Swaps in a minibinder against a Flavobacteriaceae OmpA family protein

Target, an OmpA family protein from Flavobacteriaceae: MDKDDKCPDVAGTVANAGCPEVTEEVQKQLNDYARTILFDTGKSSIKAESTSVMVDIITILKEYPTAKFTVEGHTDSVGSQKLNQSLSESRALSVKEFLVDKGIEEFRLSAIGYGEDKPIASNNTRTGRKENRRVEINLVK

Starting binder: QEYFFDENGDFADEADFLEAQDAFDEFMDEYGLDDDDIDDEEFERYMRRNPERARRARSFYYYYKYYKRQ

Predicted complex (target, then binder):
């Protein structure tokens, strides 16, 4: 009876085919995880110690199977804009490819790099620069 | 012992730049330091404690503080 329900046993709305919608709390939780993803220096390869956080992200994405997301790469302001744009694009793509390789449908994910253009903290402090060097995974709406 | 810059004021080697930033972050984390609360004399005092480990961190410190001001 419930085989046609894409989200059995999960509360949802009729407008969303019985599946839950991503709330602001879920979006925040997702980005709290995404900001801890580590990369090898100057590369887009994801460090092995980030495997557990990638699994946590995958778990969330599977709980919201109809939702689509943009994987966003971001850098600090140190270095050239050209380097930072390229690095952010490659890192966003690496995260997307990791998620797809682990079973997230490719059509649910896009990847984009913003380089240094969207800081969330001061680029004048080391701590702020570390916060700006991040990945975000944001709901498409 | 600073990195040489190209004619546009950027690092001559982007790989060296990224390695220097990571070395700086690692060094500062080890000593619990924040770069907006430390002066050159204090930074050099920490550098002398482990000069081999400090080399690339020092290059980034001076690059950012005195050359990248935009």

All structures and binding outcomes here were computed, not measured.

1. The first mutant swapped binder L to I at position 18 and L to A at position 33. L18 had rested against target G42 and L83, and L33's backbone had hydrogen-bonded to target R126. Together, the swaps appeared roughly neutral for predicted binding, though the mutant's placement was uncertain. The parent sequence, meaning the best design so far, stayed unchanged.

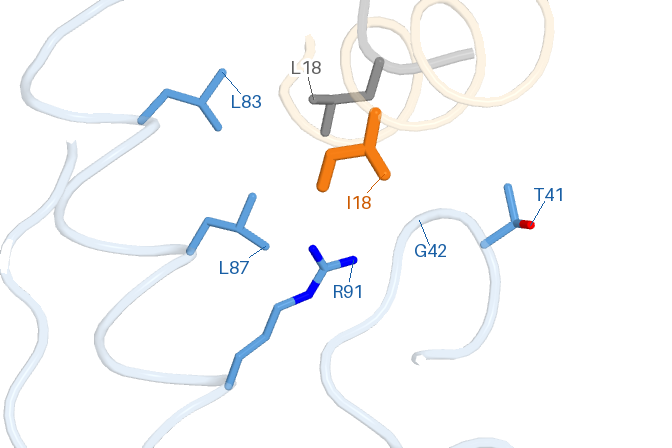
L to I at position 18 near target G42 and L83, with old side chains gray, new ones orange and target residues blue. Dashes in these pictures mark polar contacts in a single prediction; the discussion ignores those that don't recur across predictions.

2. Next came Q to D at position 1 and Q to T at position 21. Q1 had no lasting contact, while Q21 hydrogen-bonded to target D76. The pair was a setback for predicted binding. No reliable complex emerged, but threonine may have been too short to reach D76.

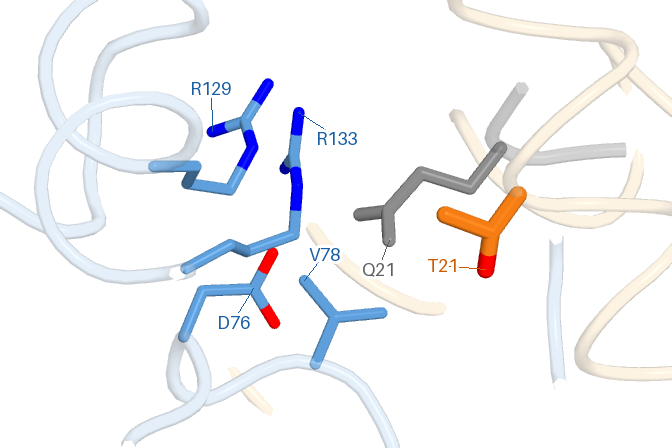
Q to T at position 21, with target D76, V78 and R133.

3. Q to K at position 21 came with D to E at position 22, replacing hydrogen-bond partners of target D76 and T41, respectively. The change boosted modelled binding and gave a new parent sequence. K21 formed a salt bridge with D76 and lay against target V78, despite the like charge of nearby R133. E22 reached the target's G42 backbone and paired with R91. The two salt bridges probably helped, but the binder also shifted, bringing L18 onto target L87 and loosening D35 from target T125 and R126.

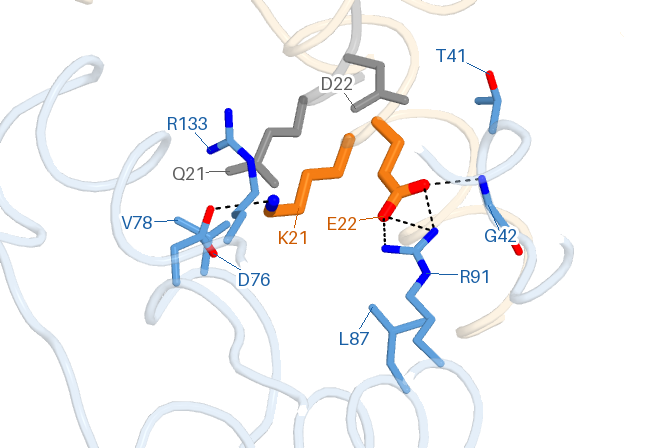
Q to K at position 21 and D to E at position 22, with target G42, D76 and R91.

4. This mutant combined E to D at position 14 with K to Y at position 68. E14 had touched target L83, and K68 had no regular partner. The effect on predicted binding was strongly negative. Without a dependable structure, neither swap could be singled out.

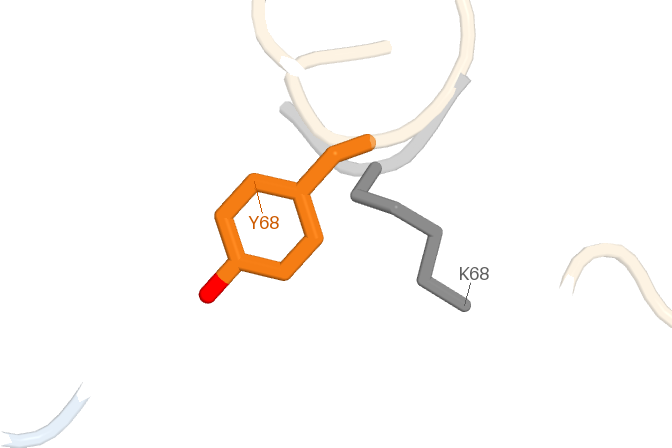
K to Y at position 68, overlaid on the parent's pose, with no target residue close enough to draw.

5. The swaps were E to R at position 14, K to D at position 21, E to G at position 22 and L to P at position 33. The old residues had engaged target L83, D76, R91 and R126, respectively. The set was predicted to be highly detrimental, and no clear binding mode emerged. Plausibly, D21 repelled D76 while glycine gave up the salt bridge to R91.

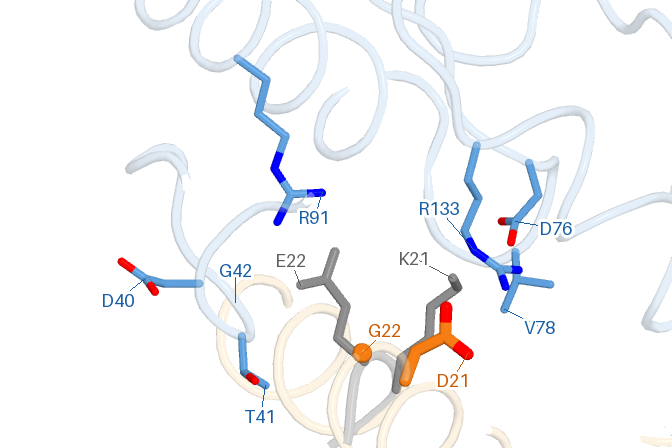
K to D at position 21 and E to G at position 22, overlaid on the parent's pose near target D76 and R91.

6. D to G at position 25 accompanied D to R at position 36. D25 had formed a salt bridge with target R133, while D36 had no steady contact. The pair appeared to strongly disfavor binding in the model. The complex was poorly defined, but glycine removed a charge partner and may have weakened the first helix.

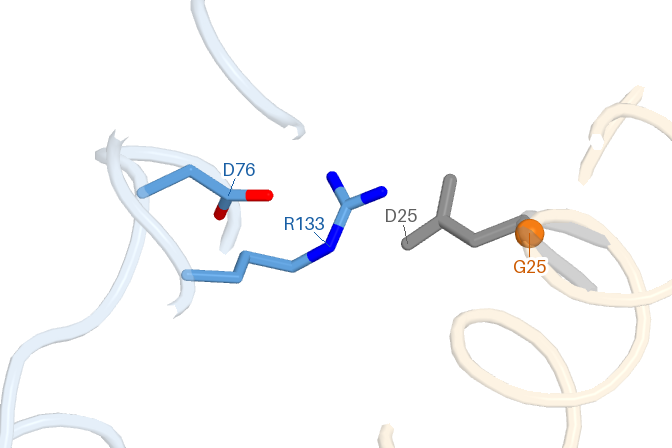
D to G at position 25, overlaid on the parent's pose beside target D76 and R133.

7. The same sites took D to E at position 25, the partner of target R133, and D to N at position 36, off the interface. This was a setback for computed binding. E25 kept R133 and added a salt bridge to target R129, binder D29 paired with target K130, and N36 stayed clear. These gains did not explain the decline.

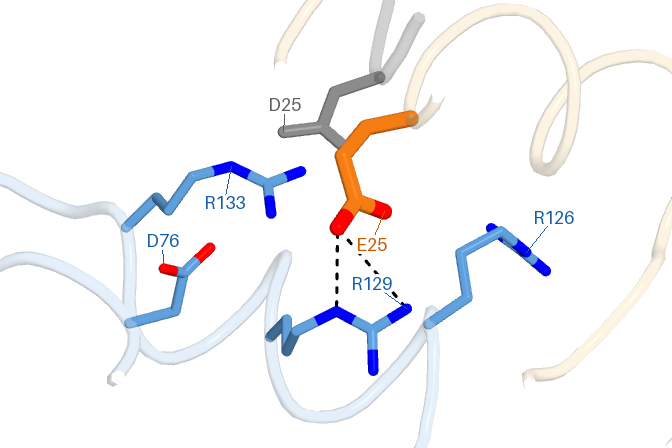
D to E at position 25, with target D76, R129 and R133.

8. E to M at position 22 was paired with L to F at position 33. E22 had held target G42 and R91, and L33's backbone had bonded to target R126. The change severely impaired predicted binding. The binder could not be placed reliably, though uncharged methionine was probably a poor substitute at this polar site.

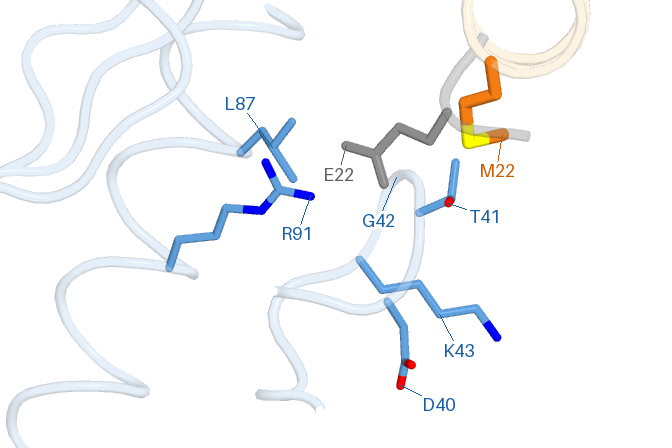
E to M at position 22, with target T41, G42 and R91.

9. Here the swaps were E to A at position 26 and D to E at position 34. E26 had leaned on and hydrogen-bonded to target T41, while D34 only grazed target R126. The effect on modelled binding was sharply negative, with no trustworthy structure. Losing the bond to T41 was one possible cause.

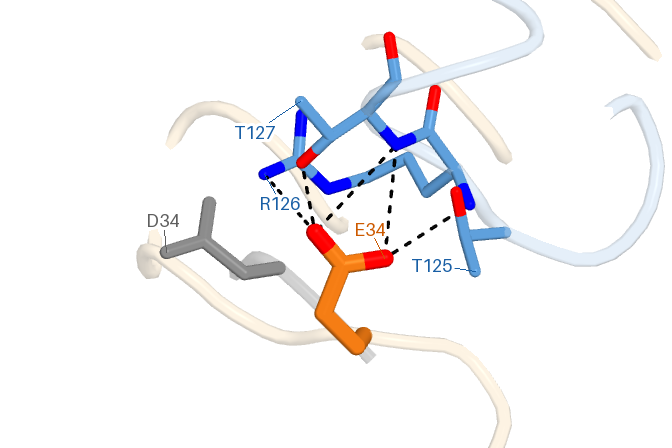
D to E at position 34, with target T125, R126 and T127.

10. E to I at position 14 came with F to Y at position 17. Both old residues had touched target L83, and F17 also covered target V78 and G79. The pair was predicted to be very detrimental. The arrangement was uncertain, but tyrosine's hydroxyl may have suited that largely nonpolar patch badly.

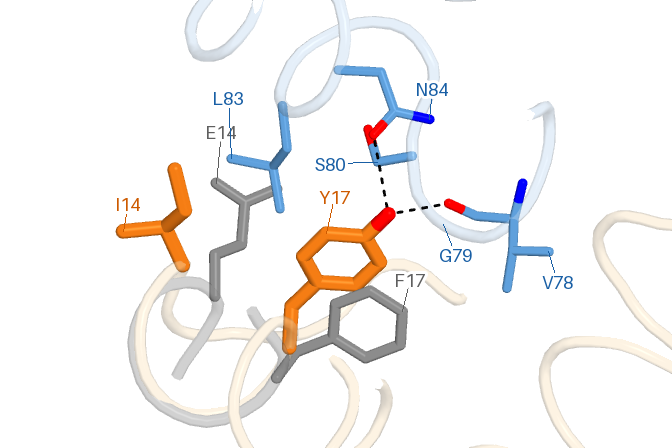
E to I at position 14 and F to Y at position 17, with target V78, G79 and L83.

11. This mutant carried E to S at position 22 and D to Q at position 34, replacing the partner of target G42 and R91 and a marginal contact with target R126. It appeared to disfavor binding in the model and gave no convincing complex. Short, neutral serine presumably could not replace glutamate's interactions.

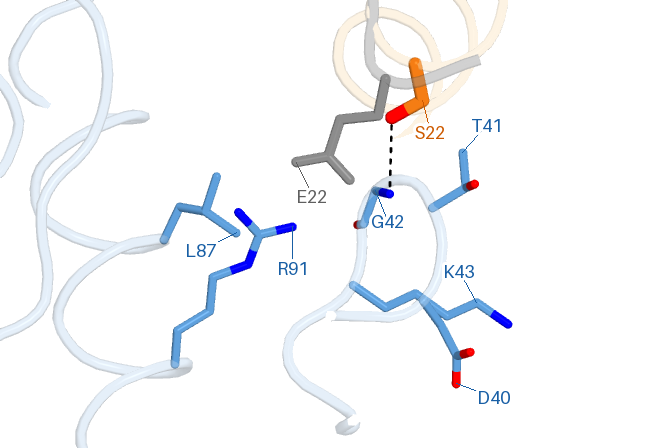
E to S at position 22, with target G42 and R91.

12. The swaps were F to Y at position 24, D to E at position 34, R to Y at position 56 and Y to W at position 63. Of the old residues, only D34 even brushed the target, at R126. The set improved predicted binding and became the parent sequence.

Y24 lay against target R126, W63 reached target V78, and Y56 made no lasting contact. E34 nestled against target T125 and R126, hydrogen-bonding to the R126 and T127 backbones and the T127 side chain. Binder D25 also gained a salt bridge to R126. A fuller grip around that arginine probably helped, though no swap was isolated. Since E34 was accommodated here, A26 became the likelier problem in mutant 9.

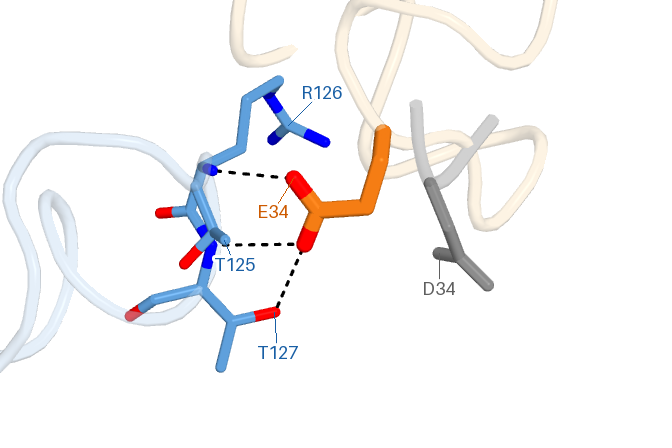
D to E at position 34 beside target T125, R126 and T127, with the old binder overlaid on the new pose.

13. E to N at position 14 joined F to L at position 17. Both old residues had met target L83, with F17 also spanning target V78 and G79. The change greatly impaired computed binding and left the docking unresolved. Leucine may have covered that patch less well than a flat ring.

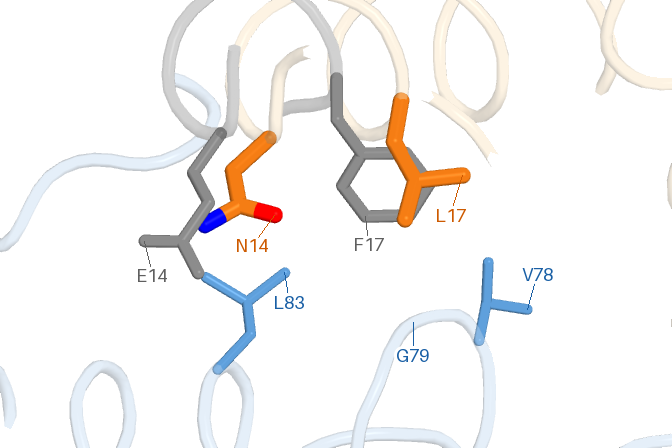
E to N at position 14 and F to L at position 17, with target V78, G79 and L83.

14. This mutant had F to M at position 17, Y to F at position 24, D to P at position 29 and Y to Q at position 64. F17 and Y64 had shared target V78, Y24 had touched target R126, and D29 had paired with target R126 and K130. The predicted effect was strongly negative, with no settled structure. Lost aromatic packing, lost salt bridges or proline distorting the helix could each have contributed.

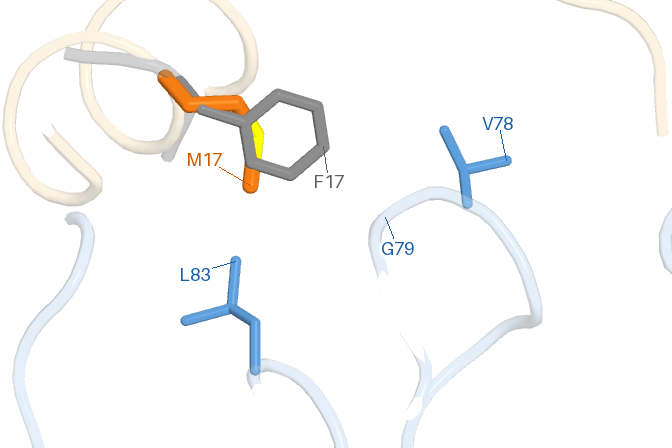
F to M at position 17, overlaid on the parent's pose by target V78, G79 and L83.

15. E to D at position 14 returned, with F to V at position 27. E14 had touched target L83, and F27 had no steady target contact. The pair was predicted to be highly beneficial and was carried into the parent sequence. D14 still touched L83 and V27 stayed off the interface, so contacts did not explain the gain. Valine might have altered the binder's internal packing.

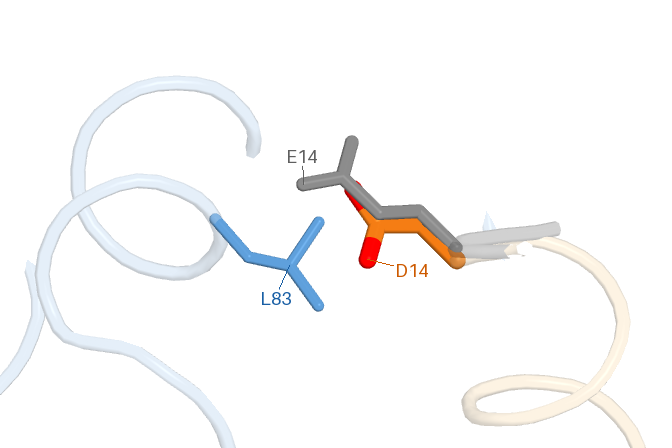
E to D at position 14, beside target L83.

16. E to R at position 30 came with K to Y at position 68, both at sites without stable target contacts. They appeared to strongly disfavor modelled binding, even though Y68 hydrogen-bonded to the target's S77 backbone and touched V78. R30 found no partner, and the contacts left the loss unexplained. Y68 had also been in mutant 4, making it a suspect.

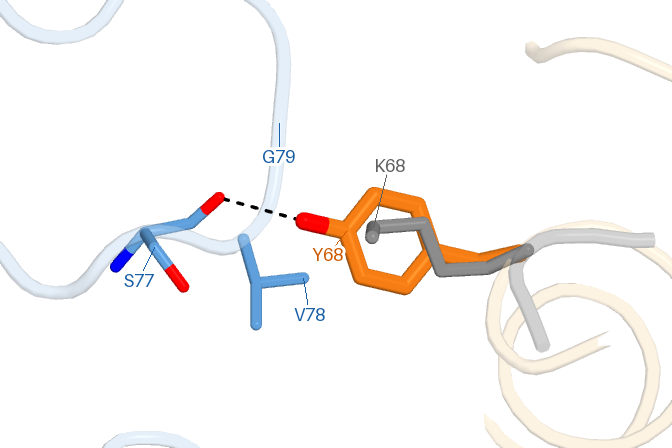
K to Y at position 68, with target S77, V78 and G79.

17. L to Y at position 18 was combined with E to D at position 22. L18 had sat against target G42 and L83, and E22 now bonded to target T41. This was a major setback for predicted binding. D22 kept T41, but Y18 traded L83 for target L87, and binder F17 lost L83 too. The bulkier ring may have disrupted packing there.

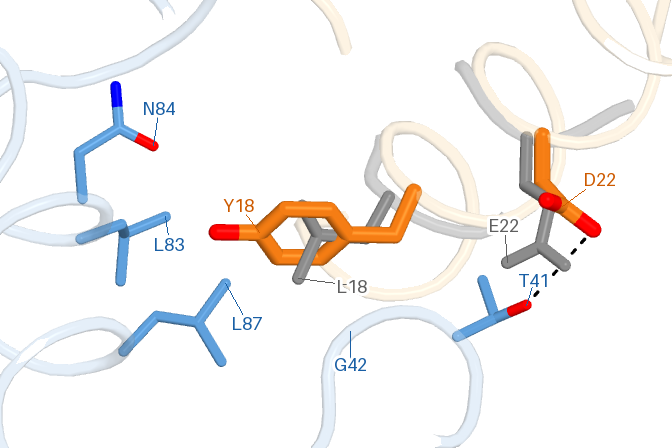
L to Y at position 18 and E to D at position 22, with target T41, G42, L83 and L87.

18. D to Q at position 25 accompanied Y to D at position 64. D25 had formed salt bridges with target R126 and R133, while Y64 had touched target V78 and hydrogen-bonded to R129. The change badly impaired predicted binding. No credible complex emerged, but losing both the charge pairing and the ring was a plausible cause.

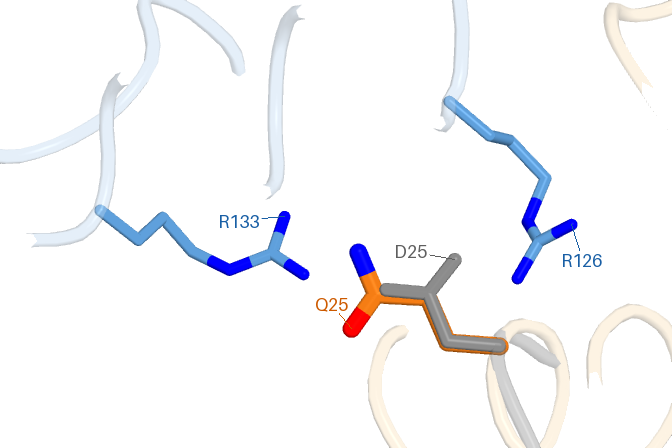
D to Q at position 25, overlaid on the parent's pose near target R126 and R133.

The best design was mutant 15, which had a confidently modelled interface and was predicted to bind far better than the start: QEYFFDENGDFADDADFLEAKEAYDEVMDEYGLEDDDIDDEEFERYMRRNPERARYARSFYYWYKYYKRQ

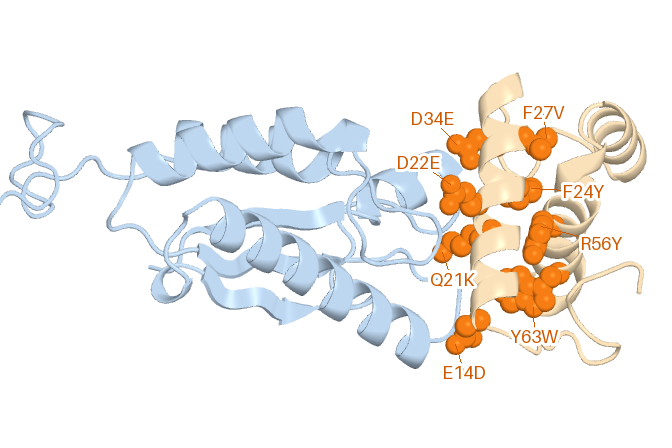
The whole final complex, with the target pale blue, the binder pale orange and side chains that differ from the start as orange spheres.

The predictions favored nonpolar cover for target V78, G79 and L83, supplied by binder F17, L18, F60, W63 and Y64, with D14 alongside L83. They favored a positive side chain, K21, opposite target D76, and the polar E22 by target T41. The target's basic patch of R126, R129, K130 and R133 suited the binder's acidic D25, D29 and D35. Binder Y24 and M28 flanked target R126, while E34 hydrogen-bonded to it and T127.

The predictions argued against replacing F17 or D25, removing the charge at positions 21 or 22, putting tyrosine at 18 or 68, and putting proline in the first helix. Every swap was tested alongside others, so these preferences remained inferences, and extra contacts alone did not guarantee better predicted binding.